Nanobody variants against a Eubacteriales phosphotyrosine protein phosphatase I domain-containing protein

The starting design was a 119-residue nanobody that sat with all three CDR loops against a phosphotyrosine protein phosphatase I domain-containing protein from Eubacteriales, on a surface made mostly of target loops. All structures and binding outcomes described here were computed, and none was measured.

Target sequence: MGPGLVRGKGVSMVLFVDINDICRAPLAAALYQRACGKPAYSAGVYADEGAALCKAVCPPLIGAHRSRQLSAAMLEKADDVWCVTAAIARHLAEEHPQQAHKIHAMADIEDPFGMGNEAYARCADEIRAQVEELP

Starting nanobody sequence: QLQLVETGGGLVKPGGSLRLSCVVSGFNIEFRWMAWVRQAPGKELEWVSSILSLEGRIYYEDSVKGRFTISTDNAKNTLYLQMSSLKPEDTAVYYCAREEPGTAEYDYWGQGTQVTVSS

Folding the sequences together gives this model.
């Protein structure tokens, strides 16, 4: 059972997914929780467990995040799974066909890695705009 | 036990073509930024091209754009660099490398393969 995940009456659990869980997905979870006041979590489809956030991500917004490798148990417990790109959503749905009905894609959020600080700022703005429109 | 092994280098005349291969074991290249980096004799390392296969992201250094094509065969866990319209200034040892997420540094390298472009 993942830490902090509770399945109960009227409580939805939203999982954001990227590749490494060090930039796009943890930022999306933090911005979603700030915008909606609902718990949100993140994981990566190919993450090194326990890695720190990438240097360009705003640490105070996310706090003491450590990366998580996505597990089947996380997918089972989540009410909705939001992948930062369609490619990741397709990958997950192919790997976990019984969970495909709750796996959704955001409009593609480009990986800002290696593209400089302005790319990370644009990435954060795009994520914010999208998560504010999620249910 | 991670290994990256480059092959396909050789001697070629200007205007010629070569295809470099990098066979990878110990991790899945589809999910990692992979790069070609080269070093000409007596020069610093120079980034050539990068790919993130899962998301279809590809970048090239300006001097090779239009002449080189990076690609992968994910089923074979193999990275390629198709080089065309080769010039003498492309002469270098070519390395494949894996980028460490979050740091913009390379954590694993192959041994390199020599490409020599000369008349």
């Amino acid at each position: 059972m993942g830490p902090g995940l509770v399945r109960g009456k009227g409580v939805s659990m939203v999982l954001f997914v990227d590749i490494n869980d060090i930039c796009r997905a943890p930022l999306a979870a933090a911005l979603y929780q700030r915008a909606c006041g609902k718990p949100a979590y993140s994981a990566g489809v190919y993450a090194d467990e326990g890695a720190a956030l990438c240097k360009a991500v705003c640490p105070p917004l996310i706090g003491a995040h450590r990366s998580r490798q996505l597990s089947a148990a996380m997918l089972e417990k989540a009410d909705d799974v939001w992948c930062v790109t369609a490619a990741i959503a397709r990958h997950l749905a192919e790997e976990h066909p019984q969970q495909a009905h709750k796996i959704h894609a955001m409009a593609d959020i480009e990986d800002p890695f290696g593209m400089g600080n302005e790319a990370y700022a644009r990435c954060a703005d795009e994520i914010r705009a999208q998560v504010e429109e999620l249910p | 036990q991670l290994q990256l092994v480059e092959t396909g280098g050789g001697l070629v005349k200007p205007g010629g073509s070569l295809r470099l291969s990098c066979v990878v074991s110990g991790f899945n290249i589809e999910f990692r930024w992979m790069a070609w980096v080269r070093q000409a004799p007596g020069k610093e390392l120079e980034w050539v091209s990068s790919i993130l296969s899962l998301e279809g992201r590809i970048y090239y250094e300006d001097s090779v754009k239009g002449r080189f094509t990076i690609s992968t065969d994910n089923a074979k866990n193999t990275l390629y660099l198709q080089m065309s319209s080769l010039k003498p200034e492309d002469t270098a040892v070519y390395y494949c490398a894996r980028e460490e997420p979050g740091t913009a540094e390379y954590d694993y390298w192959g041994q390199g393969t020599q490409v020599t472009v000369s008349s």

Residues are numbered sequentially along each chain, without an antibody numbering scheme. CDR1 lay against target V45, Y46, D48 and H91, with its W33 reaching target D111 and F113. CDR2 covered target I19 and extended to R24, T85, E110 and M115, while CDR3 rested on target N20 and F113. Each variant was made from the best design so far, the incumbent, and compared with it.

N28L/R32W changed two CDR1 residues. Binder N28 had packed against target Y46 and made a backbone hydrogen bond to it, while binder R32 had formed a salt bridge with target D48. The pair was strongly disfavored by the calculation, and the variant could not be placed reliably on the target. Loss of the salt bridge was a plausible cause, although neither substitution was tested alone.

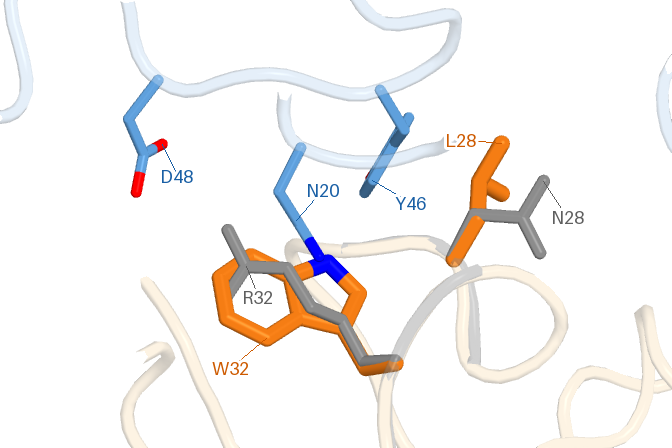
N28L/R32W laid onto the earlier design's pose near target N20, Y46 and D48, with old side chains gray, new ones orange and target residues blue. The close-ups each come from a single predicted structure, whose polar contacts are dashed; only those that persist from model to model count as bonds in the text.

F31Y added a hydroxyl to a CDR1 ring that sat among target V45, Y46 and H91. This variant scored far below the starting design. No dependable binding geometry emerged, but the site may have had no room for the hydroxyl, or no partner to compensate for burying it.

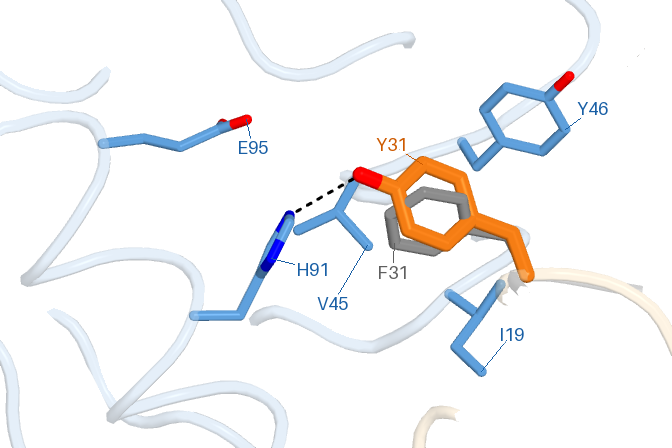
F31Y with target I19, V45, Y46, H91 and E95.

E99M/G102Y altered CDR3, where E99 had rested on target F113 and G102 had only grazed target I22, C54 and F113. The combination was predicted to weaken binding. Its placement was uncertain, so the contacts could not show which substitution was responsible.

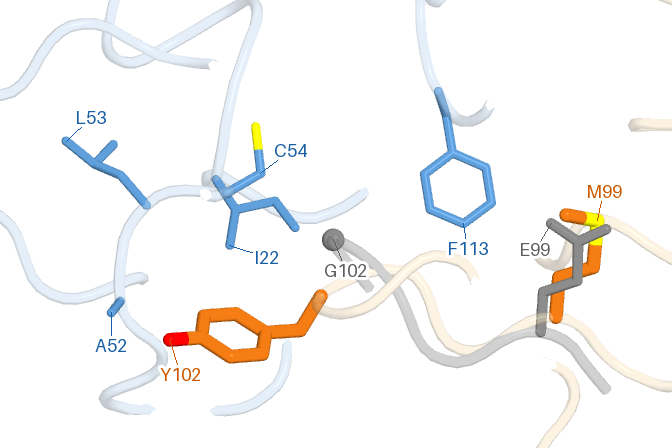
E99M/G102Y with target I22, C54 and F113.

N28R/R57Q replaced the CDR1 asparagine beside target Y46 and a CDR2 arginine that lay against target E110. The calculation favored it, and it became the incumbent. Binder R28 kept the packing and backbone hydrogen bond with target Y46. Binder Q57 touched target E110 and D111 and hydrogen-bonded to the D111 backbone. Elsewhere, binder R32 gained a hydrogen bond to the target Y46 backbone, and binder E55 came against target I88. The glutamine's new bond was a reasonable explanation, but the benefit could not be assigned to either substitution alone.

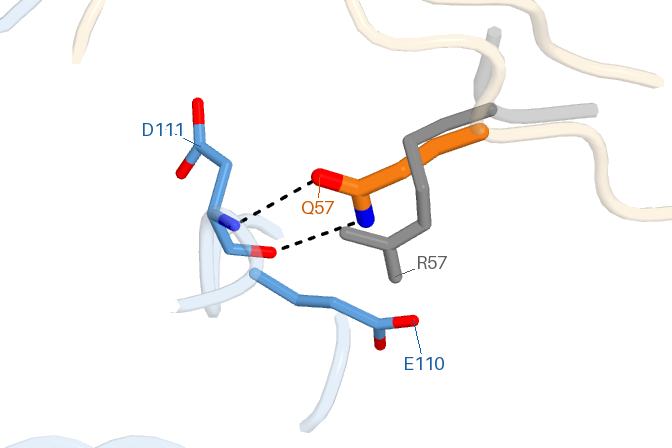
R57Q with target E110 and D111.

E99R reversed the charge of the CDR3 residue resting on target F113. It was expected to enhance affinity and was carried forward with N28R/R57Q. The arginine hydrogen-bonded to the backbone of target F113 and lay against G114, while binder P101 lost its packing with target N20. A long hydrogen-bond donor probably suited this stretch of backbone better than a carboxylate did.

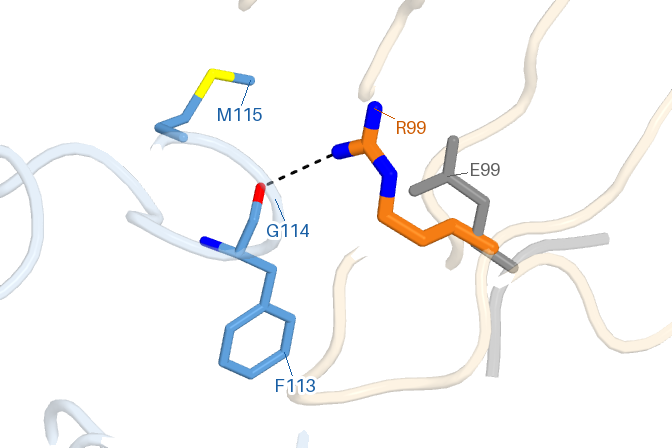
E99R with target F113, G114 and M115.

L52Y put an aromatic ring in place of a CDR2 leucine that touched target I19 and D111 in the incumbent. Binding was predicted to weaken greatly. The tyrosine touched the same residues, so the contacts did not explain the drop, though a larger, more rigid side chain may have fitted less comfortably.

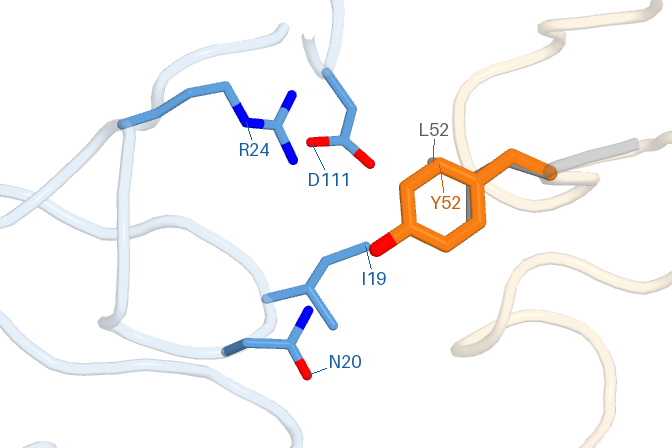
L52Y with target I19, N20, R24 and D111.

E30I/R99Q changed a CDR1 glutamate with no lasting target contact, along with the arginine that engaged target F113 and G114. The variant scored below the incumbent. Binder I30 also stayed clear of the target, and Q99 lay against target F113 without bonding to its backbone. That missing hydrogen bond was the likeliest cost.

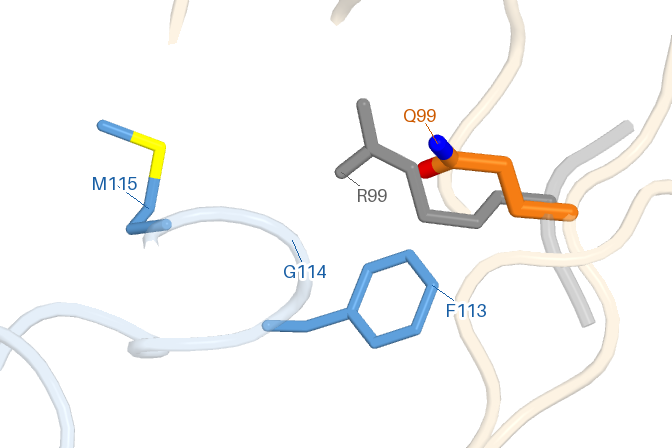
R99Q, from E30I/R99Q, with target F113, G114 and M115.

Q57N/G102Y shortened the glutamine bonded to the target D111 backbone and enlarged the glycine that skimmed target I22, C54, F113 and Y120. A large reduction in affinity was expected. Binder N57 only brushed target E110, Y102 met target A51, and R99 gained packing with target F113. Asparagine was probably too short to keep the backbone bond, though the tyrosine could also have disturbed CDR3.

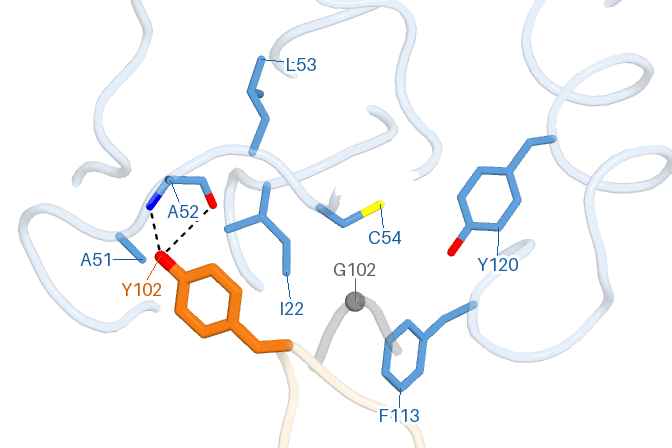
G102Y with target I22, A51, C54, F113 and Y120.

R99Q alone replaced the arginine that bonded to the target F113 backbone and touched G114. It was disfavored by the calculation. The glutamine made only glancing contact with those residues. With binder position 30 unchanged, this pointed to the reach or charge of arginine as useful in itself.

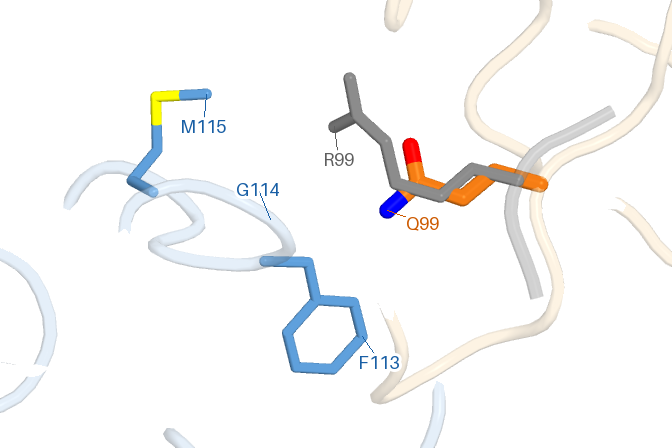
R99Q with target F113, G114 and M115.

L54S/G102F exchanged a CDR2 leucine lying against target I19 and H91 for a small polar residue, and put a ring on the CDR3 glycine near target I22 and C54. The result scored far below the incumbent and had no well-defined position on the target. Lost hydrophobic packing and crowding in CDR3 were both possible. Each aromatic substitution at binder position 102 had fared poorly, but always alongside another change.

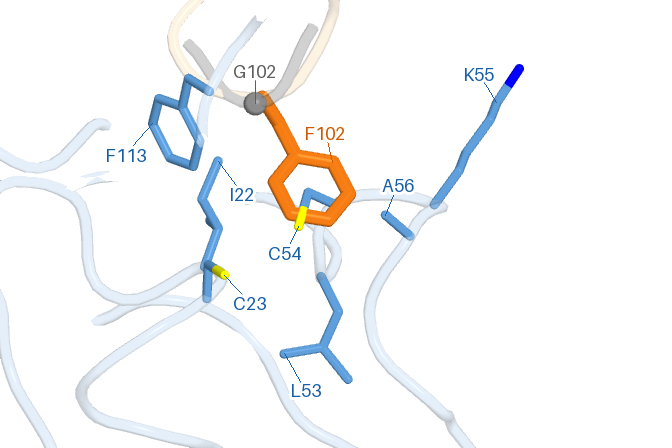
G102F laid onto the earlier design's pose near target I22, C23, C54 and F113.

P101Q replaced a CDR3 proline in light contact with target N20, I22 and F113. The substitution was predicted to weaken binding sharply. The glutamine hydrogen-bonded to the target Y46 backbone, and binder R99 gained packing with target F113. However, binder R32 lost its hydrogen bonds to target N20 and the Y46 backbone, and binder L52 lost contact with target D111. The new bond seemed to come at the expense of existing ones, and the proline may also have held the loop in shape.

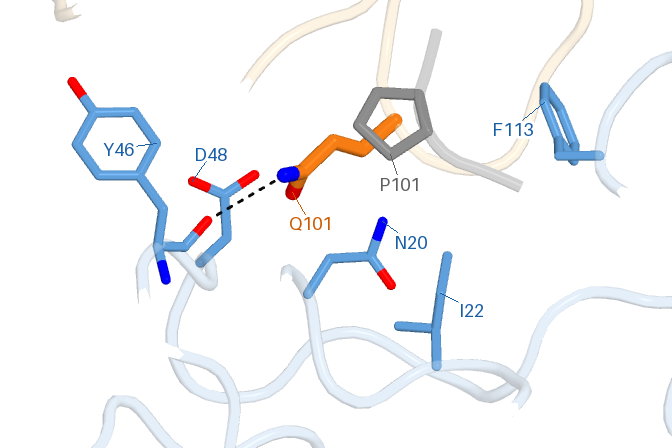
P101Q with target N20, I22, Y46, D48 and F113.

W33A/Q57H removed the CDR1 indole that covered target D111 and F113, together with the glutamine that engaged target E110 and D111. The calculation strongly disfavored the pair. Binder A33 made no persistent contact, H57 scarcely reached target E110, and R99 lost its bond to the target F113 backbone. The hold on this whole target loop appeared to loosen, with each substitution's share unresolved.

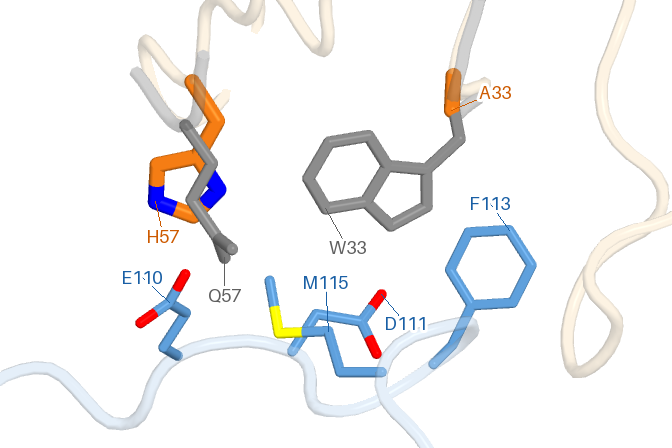
W33A/Q57H with target E110, D111, F113 and M115.

F31W enlarged the CDR1 ring, which in the incumbent lay among target I19, V45, Y46 and H91. It was expected to reduce affinity severely, and no trustworthy pose was obtained. Taken with F31Y, this suggested a site sized for phenylalanine, where being aromatic was not enough.

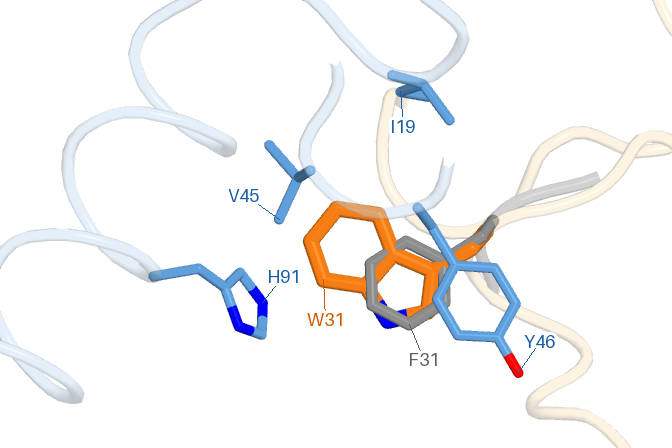
F31W with target I19, V45, Y46 and H91.

Q57K placed a positive charge where glutamine had touched target E110 and D111 and bonded to the D111 backbone. The variant scored below the incumbent. Lysine formed no stable contact, binder W33 and L52 lost their packing with target D111, and binder E55 lost its hydrogen bond to target T85. Despite the acidic neighbors, a well-placed amide apparently mattered more here than complementary charge.

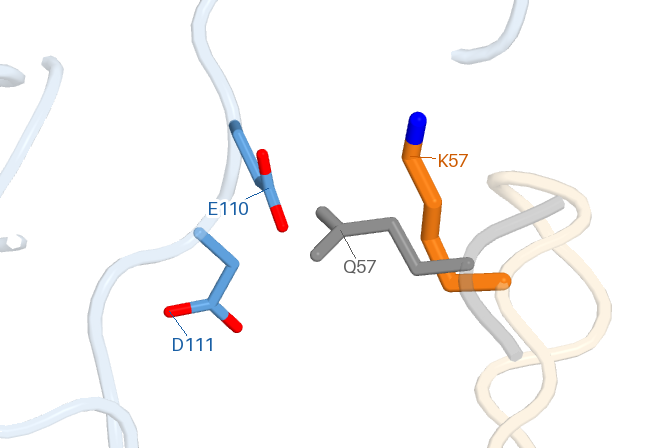
Q57K with target E110 and D111.

I29V trimmed a CDR1 residue that had no sustained contact with the target. It scored about level with the incumbent and was not kept. Valine likewise stayed out of the interface, as would fit a conservative change that left the loop intact.

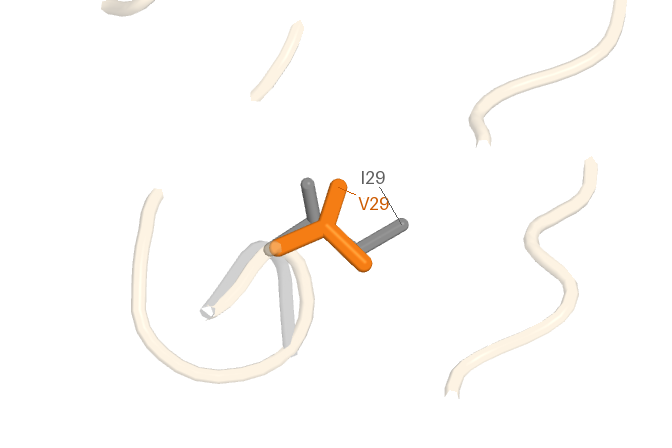
I29V, with no target residue close enough to be drawn.

E55M replaced a CDR2 glutamate that touched target I19 and I88, formed a salt bridge with R24 and hydrogen-bonded to T85, but also sat near the like charge of target D111. Predicted binding was much weaker, and the variant had no reliable placement. Methionine could not reproduce the carboxylate's polar interactions, which probably outweighed any repulsion from target D111.

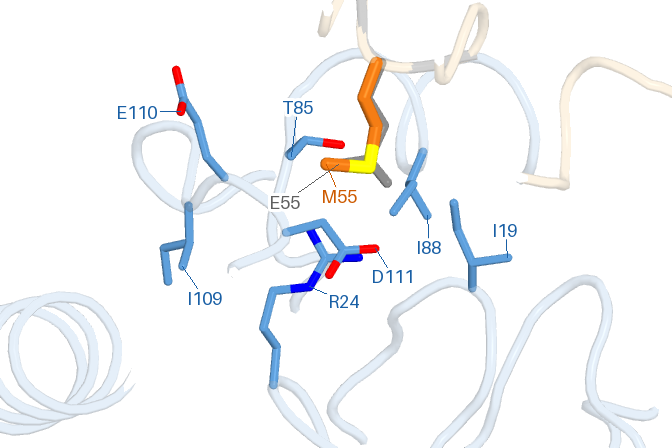
E55M with target I19, R24, T85, I88 and D111.

E100K reversed the charge of a CDR3 residue with no regular target contact. The change was predicted to strengthen binding, and the variant became the incumbent. The lysine made no regular contact either, so direct interactions did not account for the gain. Longer-range attraction to the target's acidic residues, or an effect on loop shape, may have contributed.

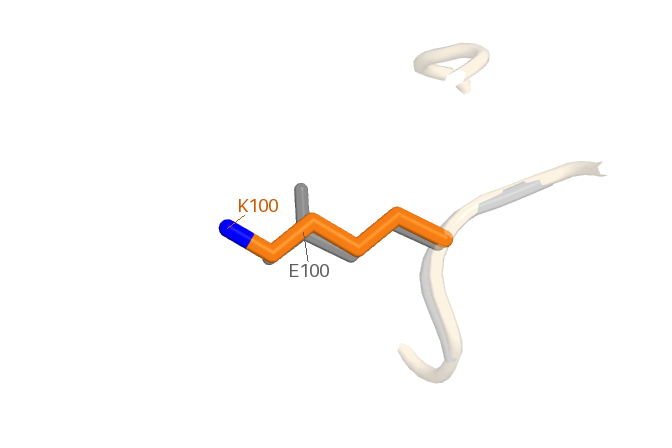
E100K, with no target residue close enough to be drawn.

E30I/R99Q was then made in the incumbent carrying K100, where binder E30 remained out of contact and R99 bonded to the target F113 backbone. Here the pair was heavily disfavored by the calculation. Binder I30 found no partner, and Q99 packed against target F113 without the hydrogen bond. Binder E55 gained packing with target T85, but binder F31, W33 and L54 lost contact with target I19, M115 and H91, respectively. The arginine may therefore have helped to seat the other loops, although a contribution from E30I could not be excluded.

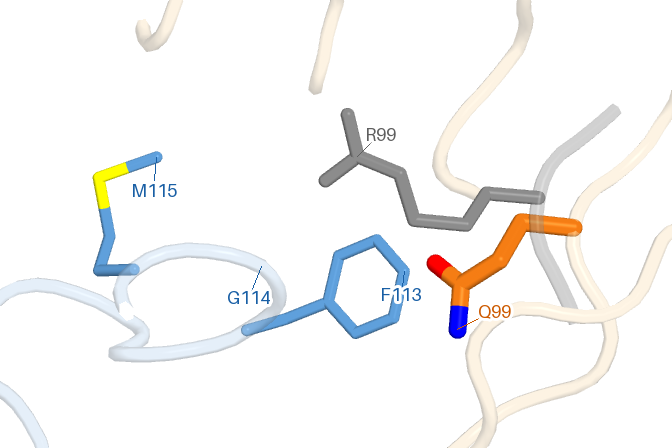
R99Q, from E30I/R99Q, beside target F113, G114 and M115.

The best design overall carried N28R/R57Q/E99R/E100K. It scored far above the starting design, and its interface was predicted with confidence.

Final nanobody sequence: QLQLVETGGGLVKPGGSLRLSCVVSGFRIEFRWMAWVRQAPGKELEWVSSILSLEGQIYYEDSVKGRFTISTDNAKNTLYLQMSSLKPEDTAVYYCARRKPGTAEYDYWGQGTQVTVSS

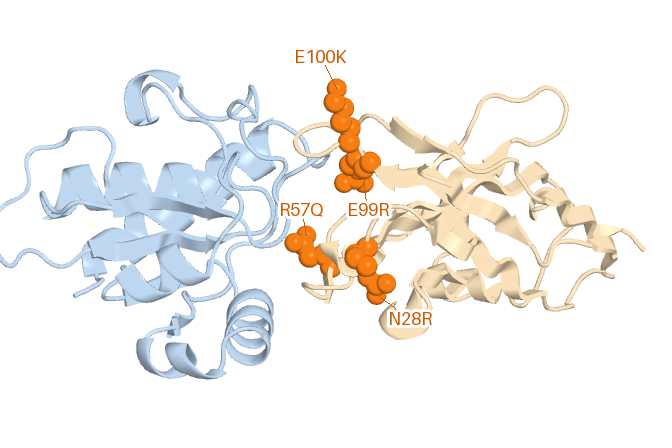
The whole final complex, with the target pale blue, the binder pale orange and side chains that differ from the start shown as orange spheres.

Against this target, the predictions favored closely fitted hydrophobic side chains around target I19, namely phenylalanine at binder position 31 and leucine at 52. They favored glutamate at 55, facing target R24 and T85, and side chains able to hydrogen-bond to the target backbone: glutamine at 57 for D111 and arginine at 99 for F113. Lysine was preferred to glutamate at 100 despite making no direct contact. Binder R28 and R32 at target Y46 and D48, W33 at target D111 and M115, and L54 at target I19 and H91 also carried the modelled interface, though they were varied only in pairs. The predictions argued against larger rings at binder position 31, tyrosine at 52, methionine at 55, lysine at 57, and glutamine at 99 or 101, and less certainly against an aromatic residue in place of the glycine at 102.